The target is a bacterial DUF503 domain-containing protein, or one domain of it: MFFTVVEFELGIPGSKTLKDKRKVVLSVITRLKSRYNIAIAEERKDERAERARFYFVTLNSSERELDSTLSKIEDYLSNLPNAVLLSYQRESMLIEEF

The starting binder is an antibody Fv, numbered sequentially along each chain: VH: QVQLQQSGADLVRPGASVKLSCTASGFTLDTGTLHWVKQRPEQGLEWIGRILLFNGKAKYAPKFQDKATLTADTSSNTAYLQLSSLTSEDTAVYYCGRDNIFESWGQGTTLTVSS VL: DIVMTQSQKLMSTSVGDRVSITCKASQIIDDELAWYQQKPGQSPKPLIYLASTRNTGVPDRFTGSGSGTDFTLTINNVQSDDLADYFCLQYFDAPLTFGAGTKLELK

The two are predicted to dock like this:
């Protein structure tokens, strides 16, 4: 079983309030959860309206399928029409069941 | 003012390589995504690939995997499309496009590969 | 690869008409579809993203609709300035792929 944690950050051009930011954040979270088997959360400690930081976790029995999913998520984020992907960092590990 | 200025028209021989440039003004090429597209009259628009500017990581359409190389140089605020082993099929107009689903397009560079 | 099909290559119209240009995806792409306008000798101009959201400066007479696989660009009250080629683009999955285009011309 392979397990991955991803941290990514979005820049949100034209966002001036936390309300503006929250619209983009909820849209991204909703779309990713509907498309991929992930658990995702926004880092709420960053109060900048023009930036949002996210963490998600996922797992798969196939390393190849996991890598494909992570690549597809990166592509989705890179093509967002109203946000800019600023960073995308991942760390994968193998989990042995007992 | 956000603009993408592409290099001028180029005439090259088959088998050669060429490096097309796309220079940004009004913003810095350090984050976001830059796309490259090929256009021929009868073939329409074909996506070549994109480069993620925060890490320089490129992804290519399968058709261009062995043809194209995308790079970016933050010191000159310029991105590059290198095309290798040129043939007459590479004769086209090439566009660069800024993220947000090609919100900004360069003016295009006409490449002619003449035998 | 996701194939984007624009079944009409050429459409003839008159000023004041309503036209609909269709685009069909070979698989579900949700609403990750954009529309572009291109005139001879010019780079493409963005019109619509997320299937139905107009880019800044795009007139209200341009509307996009659809989701999943079937998408439509509708131009109401066609103007002479609207005579151009129109392309769809899917950005759901790489490689990004364009429709072959629909040319809009006067009768």
């Amino acid at each position: 079983m392979f397990f991955t944690v991803v941290e990514f950050e979005l820049g949100i051009p034209g966002s001036k309030t936390l309300k503006d930011k929250r619209k983009v954040v909820l849209s991204v979270i909703t779309r990713l959860k509907s498309r991929y088997n992930i658990a995702i959360a926004e880092e709420r400690k960053d109060e900048r309206a023009e930036r949002a930081r996210f963490y998600f976790v996922t797992l798969n029995s196939s390393e190849r399928e996991l890598d494909s999913t992570l690549s597809k998520i990166e592509d989705y984020l890179s093509n967002l029409p109203n946000a800019v992907l600023l960073s995308y960092q991942r760390e994968s590990m193998l989990i042995e069941e007992f | 003012q956000v603009q993408l200025q592409q290099s001028g028209a180029d005439l090259v021989r088959p088998g050669a390589s060429v490096k097309l440039s796309c220079t940004a003004s009004g913003f810095t090429l350090d984050t976001g995504t830059l796309h490259w597209v090929k256009q021929r009259p009868e073939q329409g628009l074909e996506w070549i690939g994109r480069i993620l500017l925060f890490n320089g990581k490129a992804k290519y359409a399968p058709k261009f995997q062995d043809k194209a190389t995308l790079t970016a140089d933050t010191s000159s605020n310029t991105a590059y499309l290198q095309l290798s082993s040129l043939t007459s099929e590479d004769t086209a107009v090439y566009y660069c496009g800024r993220d947000n689903i090609f919100e900004s397009w360069g003016q295009g560079t006409t490449l002619t590969v003449s035998s | 690869d996701i194939v984007m099909t624009q079944s009409q290559k050429l459409m003839s119209t008159s000023v004041g008409d309503r036209v609909s240009i269709t685009c069909k995806a070979s698989q579900i792409i949700d609403d990750e579809l954009a529309w572009y306008q291109q005139k001879p000798g010019q780079s493409p101009k963005p019109l619509i993203y997320l299937a139905s959201t107009r880019n800044t400066g795009v007139p209200d007479r341009f509307t996009g609709s659809g989701s999943g696989t079937d998408f439509t660009l509708t131009i109401n009250n066609v103007q002479s300035d609207d005579l151009a080629d129109y392309f769809c683009l899917q950005y759901f999955d790489a490689p990004l792929t364009f429709g072959a285009g629909t040319k809009l011309e006067l009768k």

All structures here are computed, and every verdict on binding comes from prediction rather than measurement.

For the light-chain F92V mutant, binding probably stays about the same. Phe92 in CDR-L3 rests against the target's Arg35, which the smaller valine only grazes. The full aromatic contact appears dispensable, though trimming it brings no benefit, and the starting sequence remains the working design.

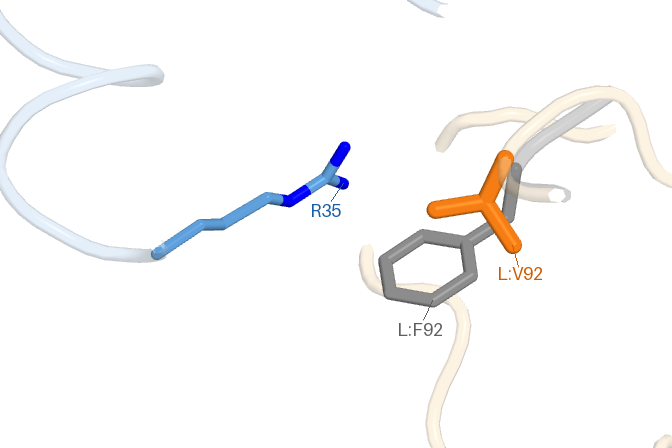
Light-chain F92V beside target Arg35, with the old side chain in gray, the new one in orange and target residues in blue. These views use one predicted model apiece and draw its polar contacts as dashes; the discussion ignores those that don't recur across predictions.

The binder bearing light-chain E32Y is predicted to engage the target far less tightly than the working design. Glu32 in CDR-L1 forms salt bridges with the target's Arg31 and Arg35 and lies against its Tyr76. The mutant cannot be placed reliably, plausibly because a bulky, neutral ring cannot stand in for a carboxylate between two positive charges.

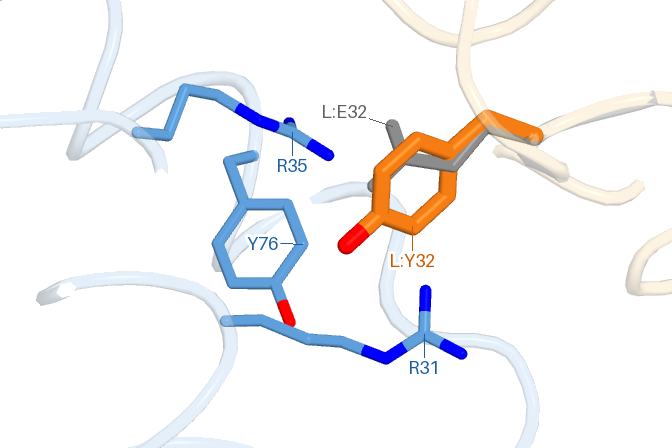
Light-chain E32Y laid onto the earlier pose, with target Arg31, Arg35 and Tyr76.

The likely result of heavy-chain N100F is a loss in affinity. Asn100 in CDR-H3 only brushes the target's Leu80 and Pro81. Phenylalanine offers more surface but yields no dependable model of the complex, so its rigid ring may fit this loop poorly.

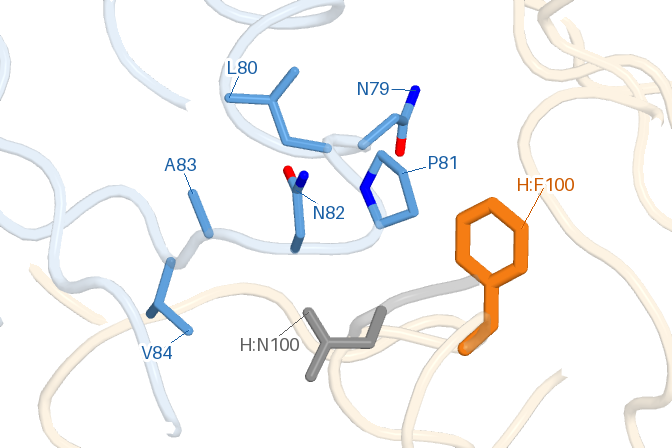
Heavy-chain N100F beside the target stretch from Asn79 to Val84.

Under light-chain Y91W, predicted affinity moves downward. Tyr91 in CDR-L3 lies against the target's Asn79, whereas the tryptophan mutant's position is uncertain. The larger ring system may crowd the site, or the hydroxyl may be missed.

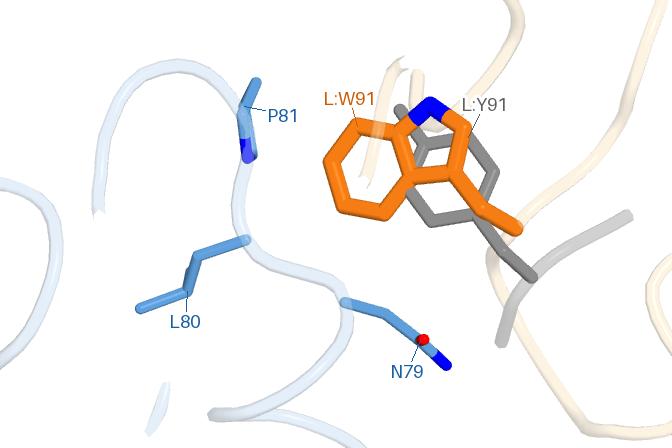
Light-chain Y91W with target Asn79, Leu80 and Pro81.

For the heavy-chain N100L mutant, binding probably deteriorates. Asparagine's light contact with the target's Leu80 and Pro81 gives way to no well-defined arrangement. As with phenylalanine, added hydrophobicity alone does not seem to be enough.

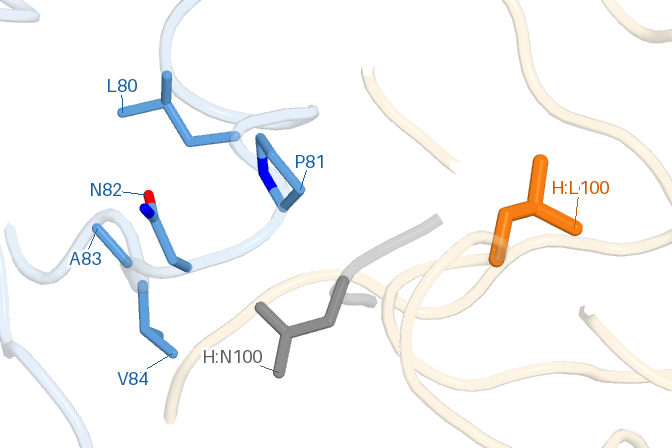
Heavy-chain N100L laid onto the earlier pose, beside target Leu80 through Val84.

With heavy-chain R50L, the binder is expected to hold the target much less tightly. Arg50 in CDR-H2 forms a salt bridge with Asp75 on a target helix. Leucine has neither the charge nor the reach for that pairing, which probably explains why no convincing complex emerges.

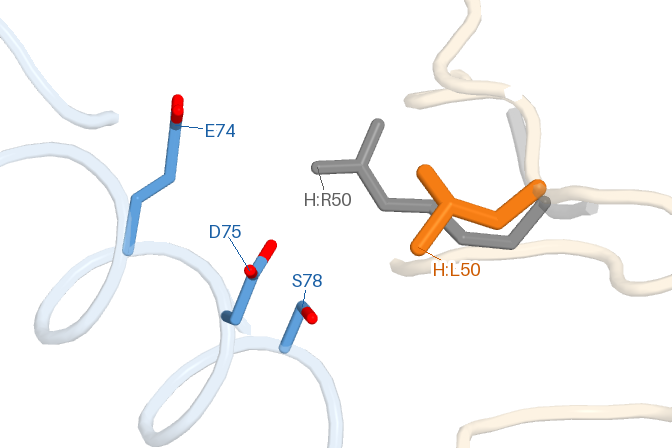
Heavy-chain R50L laid onto the earlier pose, with target Glu74, Asp75 and Ser78.

Light-chain F92E probably brings a large loss in affinity. A glutamate might seem a natural partner for the target's Arg35, against which Phe92 rests, yet the mutant finds no reliable placement. Since valine is tolerated, charge is a likelier cause than the missing ring: light-chain Asp30, Asp31, Glu32 and Asp93 already make this region acidic.

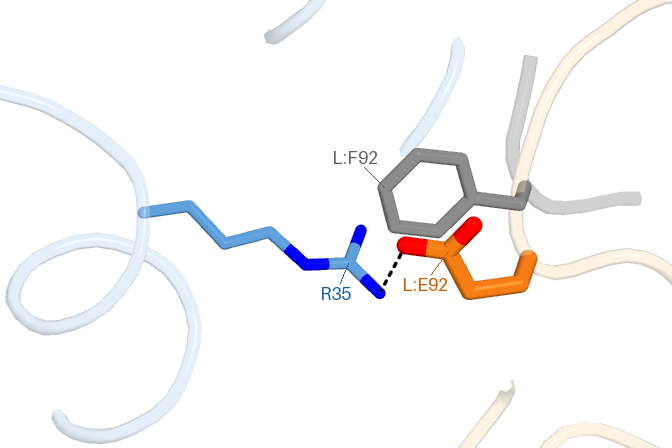
Light-chain F92E beside target Arg35.

Under heavy-chain R50P, computed affinity falls. The replacement removes the arginine that pairs with the target's Asp75, and the binding mode becomes uncertain. Proline may also strain the backbone, but the missing positive charge is what it shares with leucine. None of the replacements so far is kept.

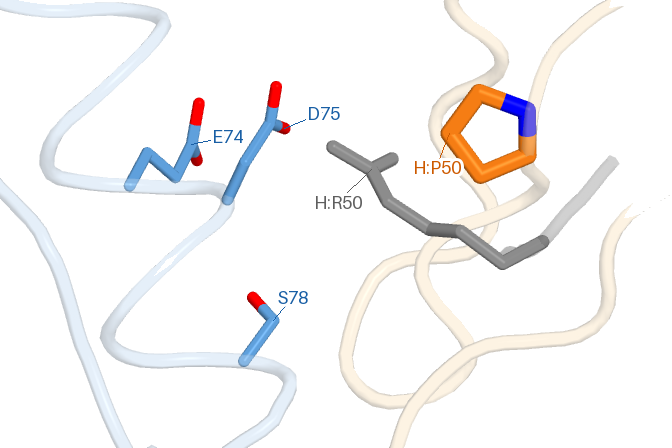
Heavy-chain R50P with target Glu74, Asp75 and Ser78.

For the light-chain L50Y mutant, binding probably improves. Leu50 in CDR-L2 touches the target's Pro81; tyrosine keeps that contact and also reaches Arg31, its broad ring being well suited to both proline and arginine. Elsewhere, heavy-chain Asp99 meets target Val84, light-chain Glu32 gains a hydrogen bond to Tyr76, and the backbone of light-chain Phe92 gains one to Arg35. Light-chain Asp30 loses its salt bridge to Arg35, so the benefit may reflect a wider resettling. This mutant becomes the working design.

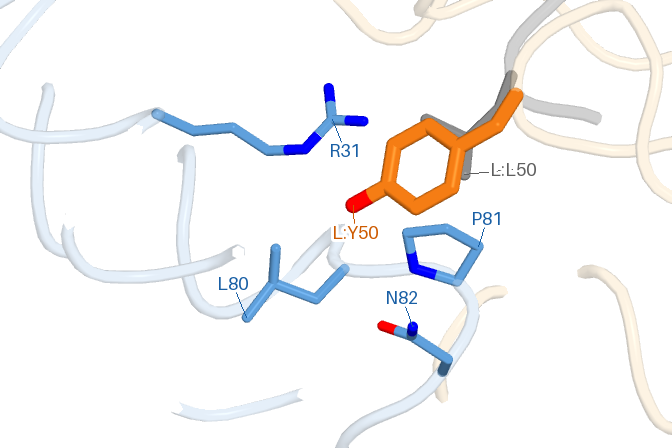
Light-chain L50Y with target Arg31, Leu80, Pro81 and Asn82.

The binder bearing heavy-chain F54Y is predicted to engage the target more tightly than the working design. Phe54 in CDR-H2 lies along the target strand from Leu85 to Tyr88. Tyrosine keeps only the Ser87 and Tyr88 end of that packing but adds hydrogen bonds to Glu74 and the Tyr88 backbone. These apparently outweigh both the reduced packing and the loss of heavy-chain Lys57's salt bridge to Glu74. The replacement is carried forward.

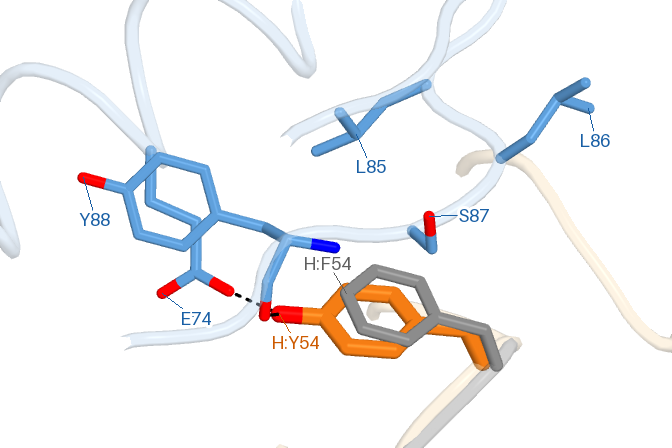
Heavy-chain F54Y with target Glu74 and Leu85 through Tyr88.

The likely result of heavy-chain N100M is a gain in affinity. In the current working design, Asn100 touches the target's Pro81 and hydrogen-bonds to the Ala83 backbone. Methionine gives up that bond but nestles against Pro13, Pro81, Asn82, Ala83 and Val84. Its flexible, unbranched chain may follow this surface in a way that phenylalanine and leucine, tried on the starting sequence, cannot. Met100 joins the working design.

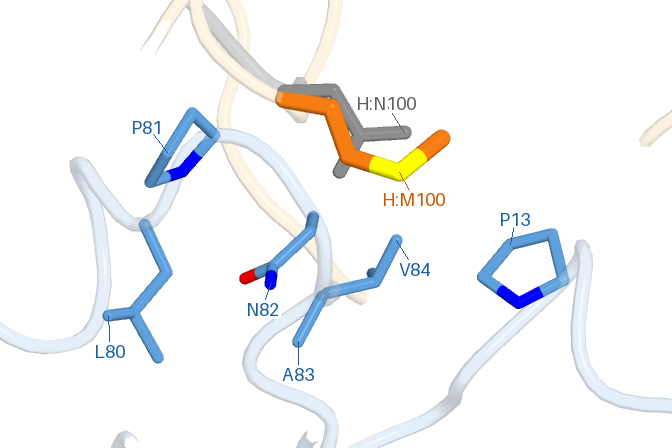
Heavy-chain N100M with target Pro13 and Leu80 through Val84.

Under heavy-chain T33L, predicted affinity drops sharply. Thr33 in CDR-H1 sits against the target's Ser78 and hydrogen-bonds to its backbone. Leucine is larger and has no hydroxyl, and either difference could explain why the mutant has no settled position on the target.

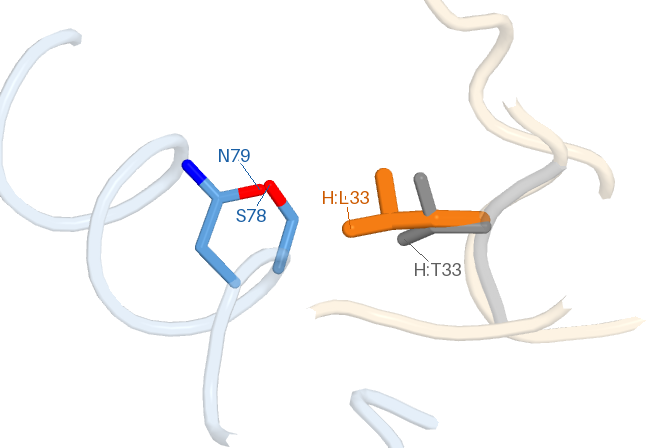
Heavy-chain T33L laid onto the earlier pose, with target Ser78 and Asn79.

For the heavy-chain M100L mutant, binding probably deteriorates greatly. Methionine's broad contact with the target's Pro13 and Pro81 through Val84 shrinks to a glancing touch on Asn79, and neighboring heavy-chain Ile101 loses its own contact with Asn79. The two side chains are similar in size and hydrophobicity, which points to shape as the deciding property. Met100 stays.

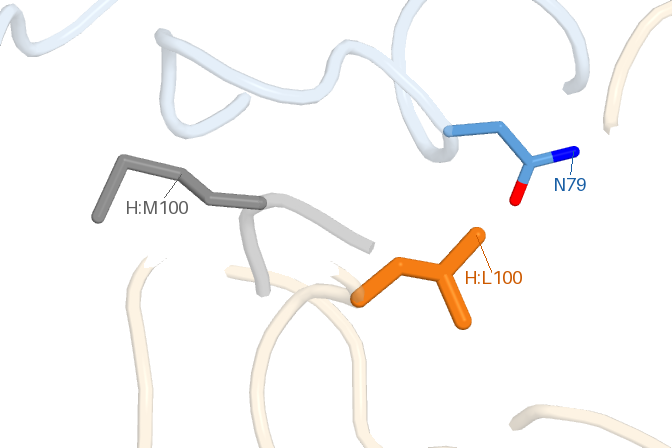
Heavy-chain M100L beside target Asn79, with the old binder laid onto the new pose.

With heavy-chain Y54D, the binder is expected to engage the target far less tightly. Tyr54 supplies packing on the target's Ser87 and Tyr88, plus hydrogen bonds to Glu74 and the Tyr88 backbone. Aspartate gives no trustworthy complex, presumably because it removes the ring and brings a negative charge near Glu74.

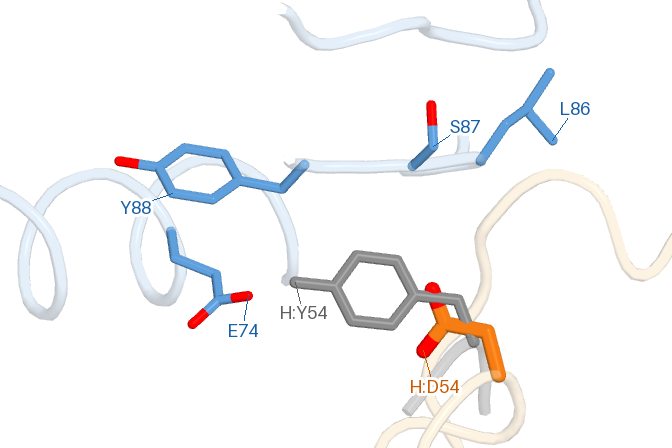
Heavy-chain Y54D laid onto the earlier pose, with target Glu74, Leu86, Ser87 and Tyr88.

Light-chain A94N probably brings a gain in affinity. Ala94 in CDR-L3 scarcely reaches the target's Asp75, whereas asparagine hydrogen-bonds to Asn79, and heavy-chain Lys59 recovers a hydrogen bond to Ser71. An amide, able to both donate and accept hydrogen bonds, seems well matched to this polar helix face. The working design takes on Asn94.

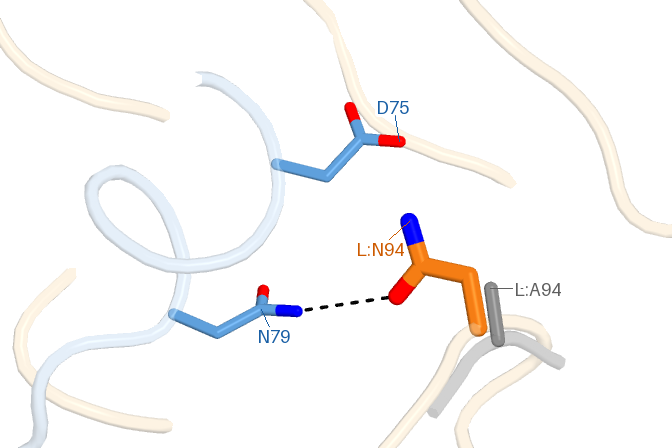
Light-chain A94N with target Asp75 and Asn79.

Under heavy-chain L52E, computed affinity moves steeply downward. Leu52 in CDR-H2 lies against the target's Glu74; the new glutamate lies against Val84 instead, perhaps driven off by the like charge. Heavy-chain Tyr54 picks up Leu86 but loses its bond to the Tyr88 backbone, while heavy-chain Thr33 and Lys59 lose their packing on Ser78 and Asp75, respectively.

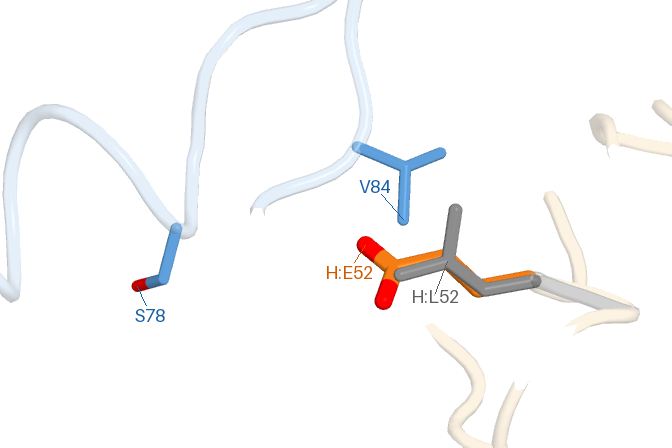
Heavy-chain L52E with target Ser78 and Val84, the old binder laid onto the new pose.

For the light-chain D93S mutant, binding probably persists essentially unchanged. Neither aspartate nor serine at this CDR-L3 position makes a consistent contact with the target, so the charge seems to matter little. The working design keeps Asp93.

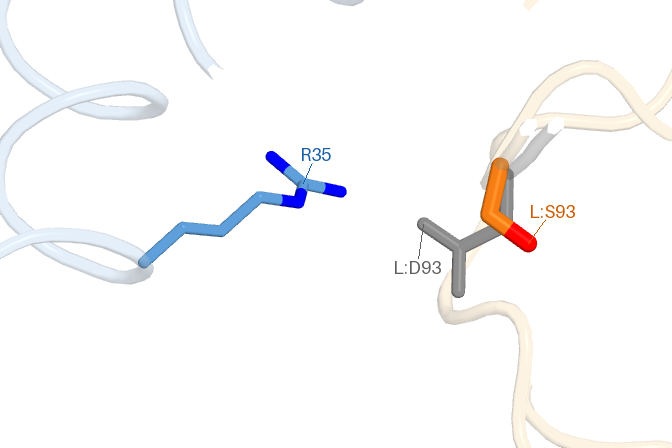
Light-chain D93S with target Arg35.

The binder bearing heavy-chain D99A is predicted to engage the target far less tightly than the working design. Both side chains touch the target's Val84, so the local contact does not explain the loss. Heavy-chain Tyr54 gains contact with Leu85 but loses its bond to the Tyr88 backbone, suggesting that Asp99 may help shape CDR-H3 and so position the other loops. The replacement is not kept.

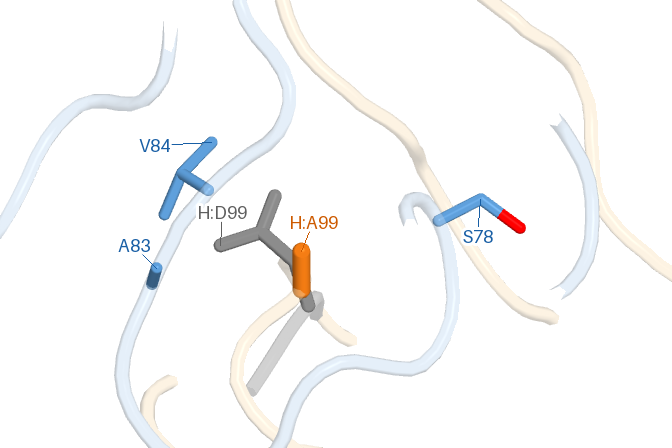
Heavy-chain D99A with target Ser78, Ala83 and Val84.

The best design overall combines heavy-chain F54Y/N100M with light-chain L50Y/A94N. It is predicted to bind far better than the starting binder, through a confidently modelled interface.

Its sequence is: VH: QVQLQQSGADLVRPGASVKLSCTASGFTLDTGTLHWVKQRPEQGLEWIGRILLYNGKAKYAPKFQDKATLTADTSSNTAYLQLSSLTSEDTAVYYCGRDMIFESWGQGTTLTVSS VL: DIVMTQSQKLMSTSVGDRVSITCKASQIIDDELAWYQQKPGQSPKPLIYYASTRNTGVPDRFTGSGSGTDFTLTINNVQSDDLADYFCLQYFDNPLTFGAGTKLELK

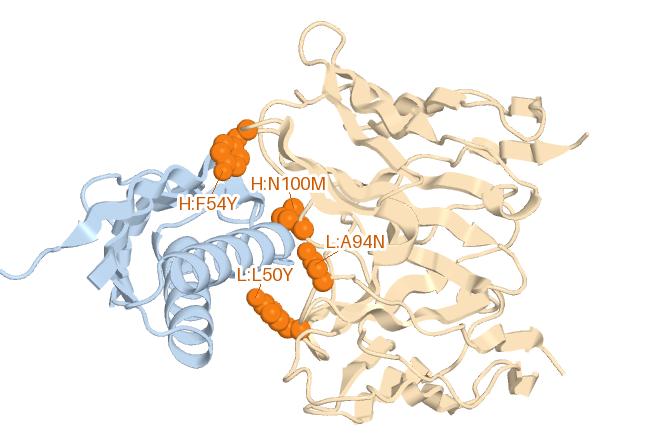
The final complex, with the target in pale blue, the binder in pale orange and the side chains that differ from the start as orange spheres.

The predictions favor a binder that meets the target's charged helices with specific partners. The target's Arg31 and Arg35 call for light-chain Glu32, supported by Asp31, and its Asp75 calls for heavy-chain Arg50, supported by Lys59. Along the same helix as Asp75, Ser78 suits the small, polar heavy-chain Thr33, and Asn79 suits the amide of light-chain Asn94.

Around the target's Pro81 loop, the models prefer a flexible methionine at heavy-chain 100 and tyrosines at light-chain 50 and 91, with aspartate retained at heavy-chain 99. Between the target's Glu74 and Tyr88 they prefer a tyrosine at heavy-chain 54, which both packs and hydrogen-bonds, beside the neutral Leu52.

The predictions disfavor removing the salt bridges of light-chain Glu32 or heavy-chain Arg50, and placing acids at heavy-chain 52 or 54 or light-chain 92. They also argue against extra bulk at heavy-chain 33 or light-chain 91, and against leucine or phenylalanine at heavy-chain 100. Valine at light-chain 92 and serine at light-chain 93 appear tolerated, with no expected advantage.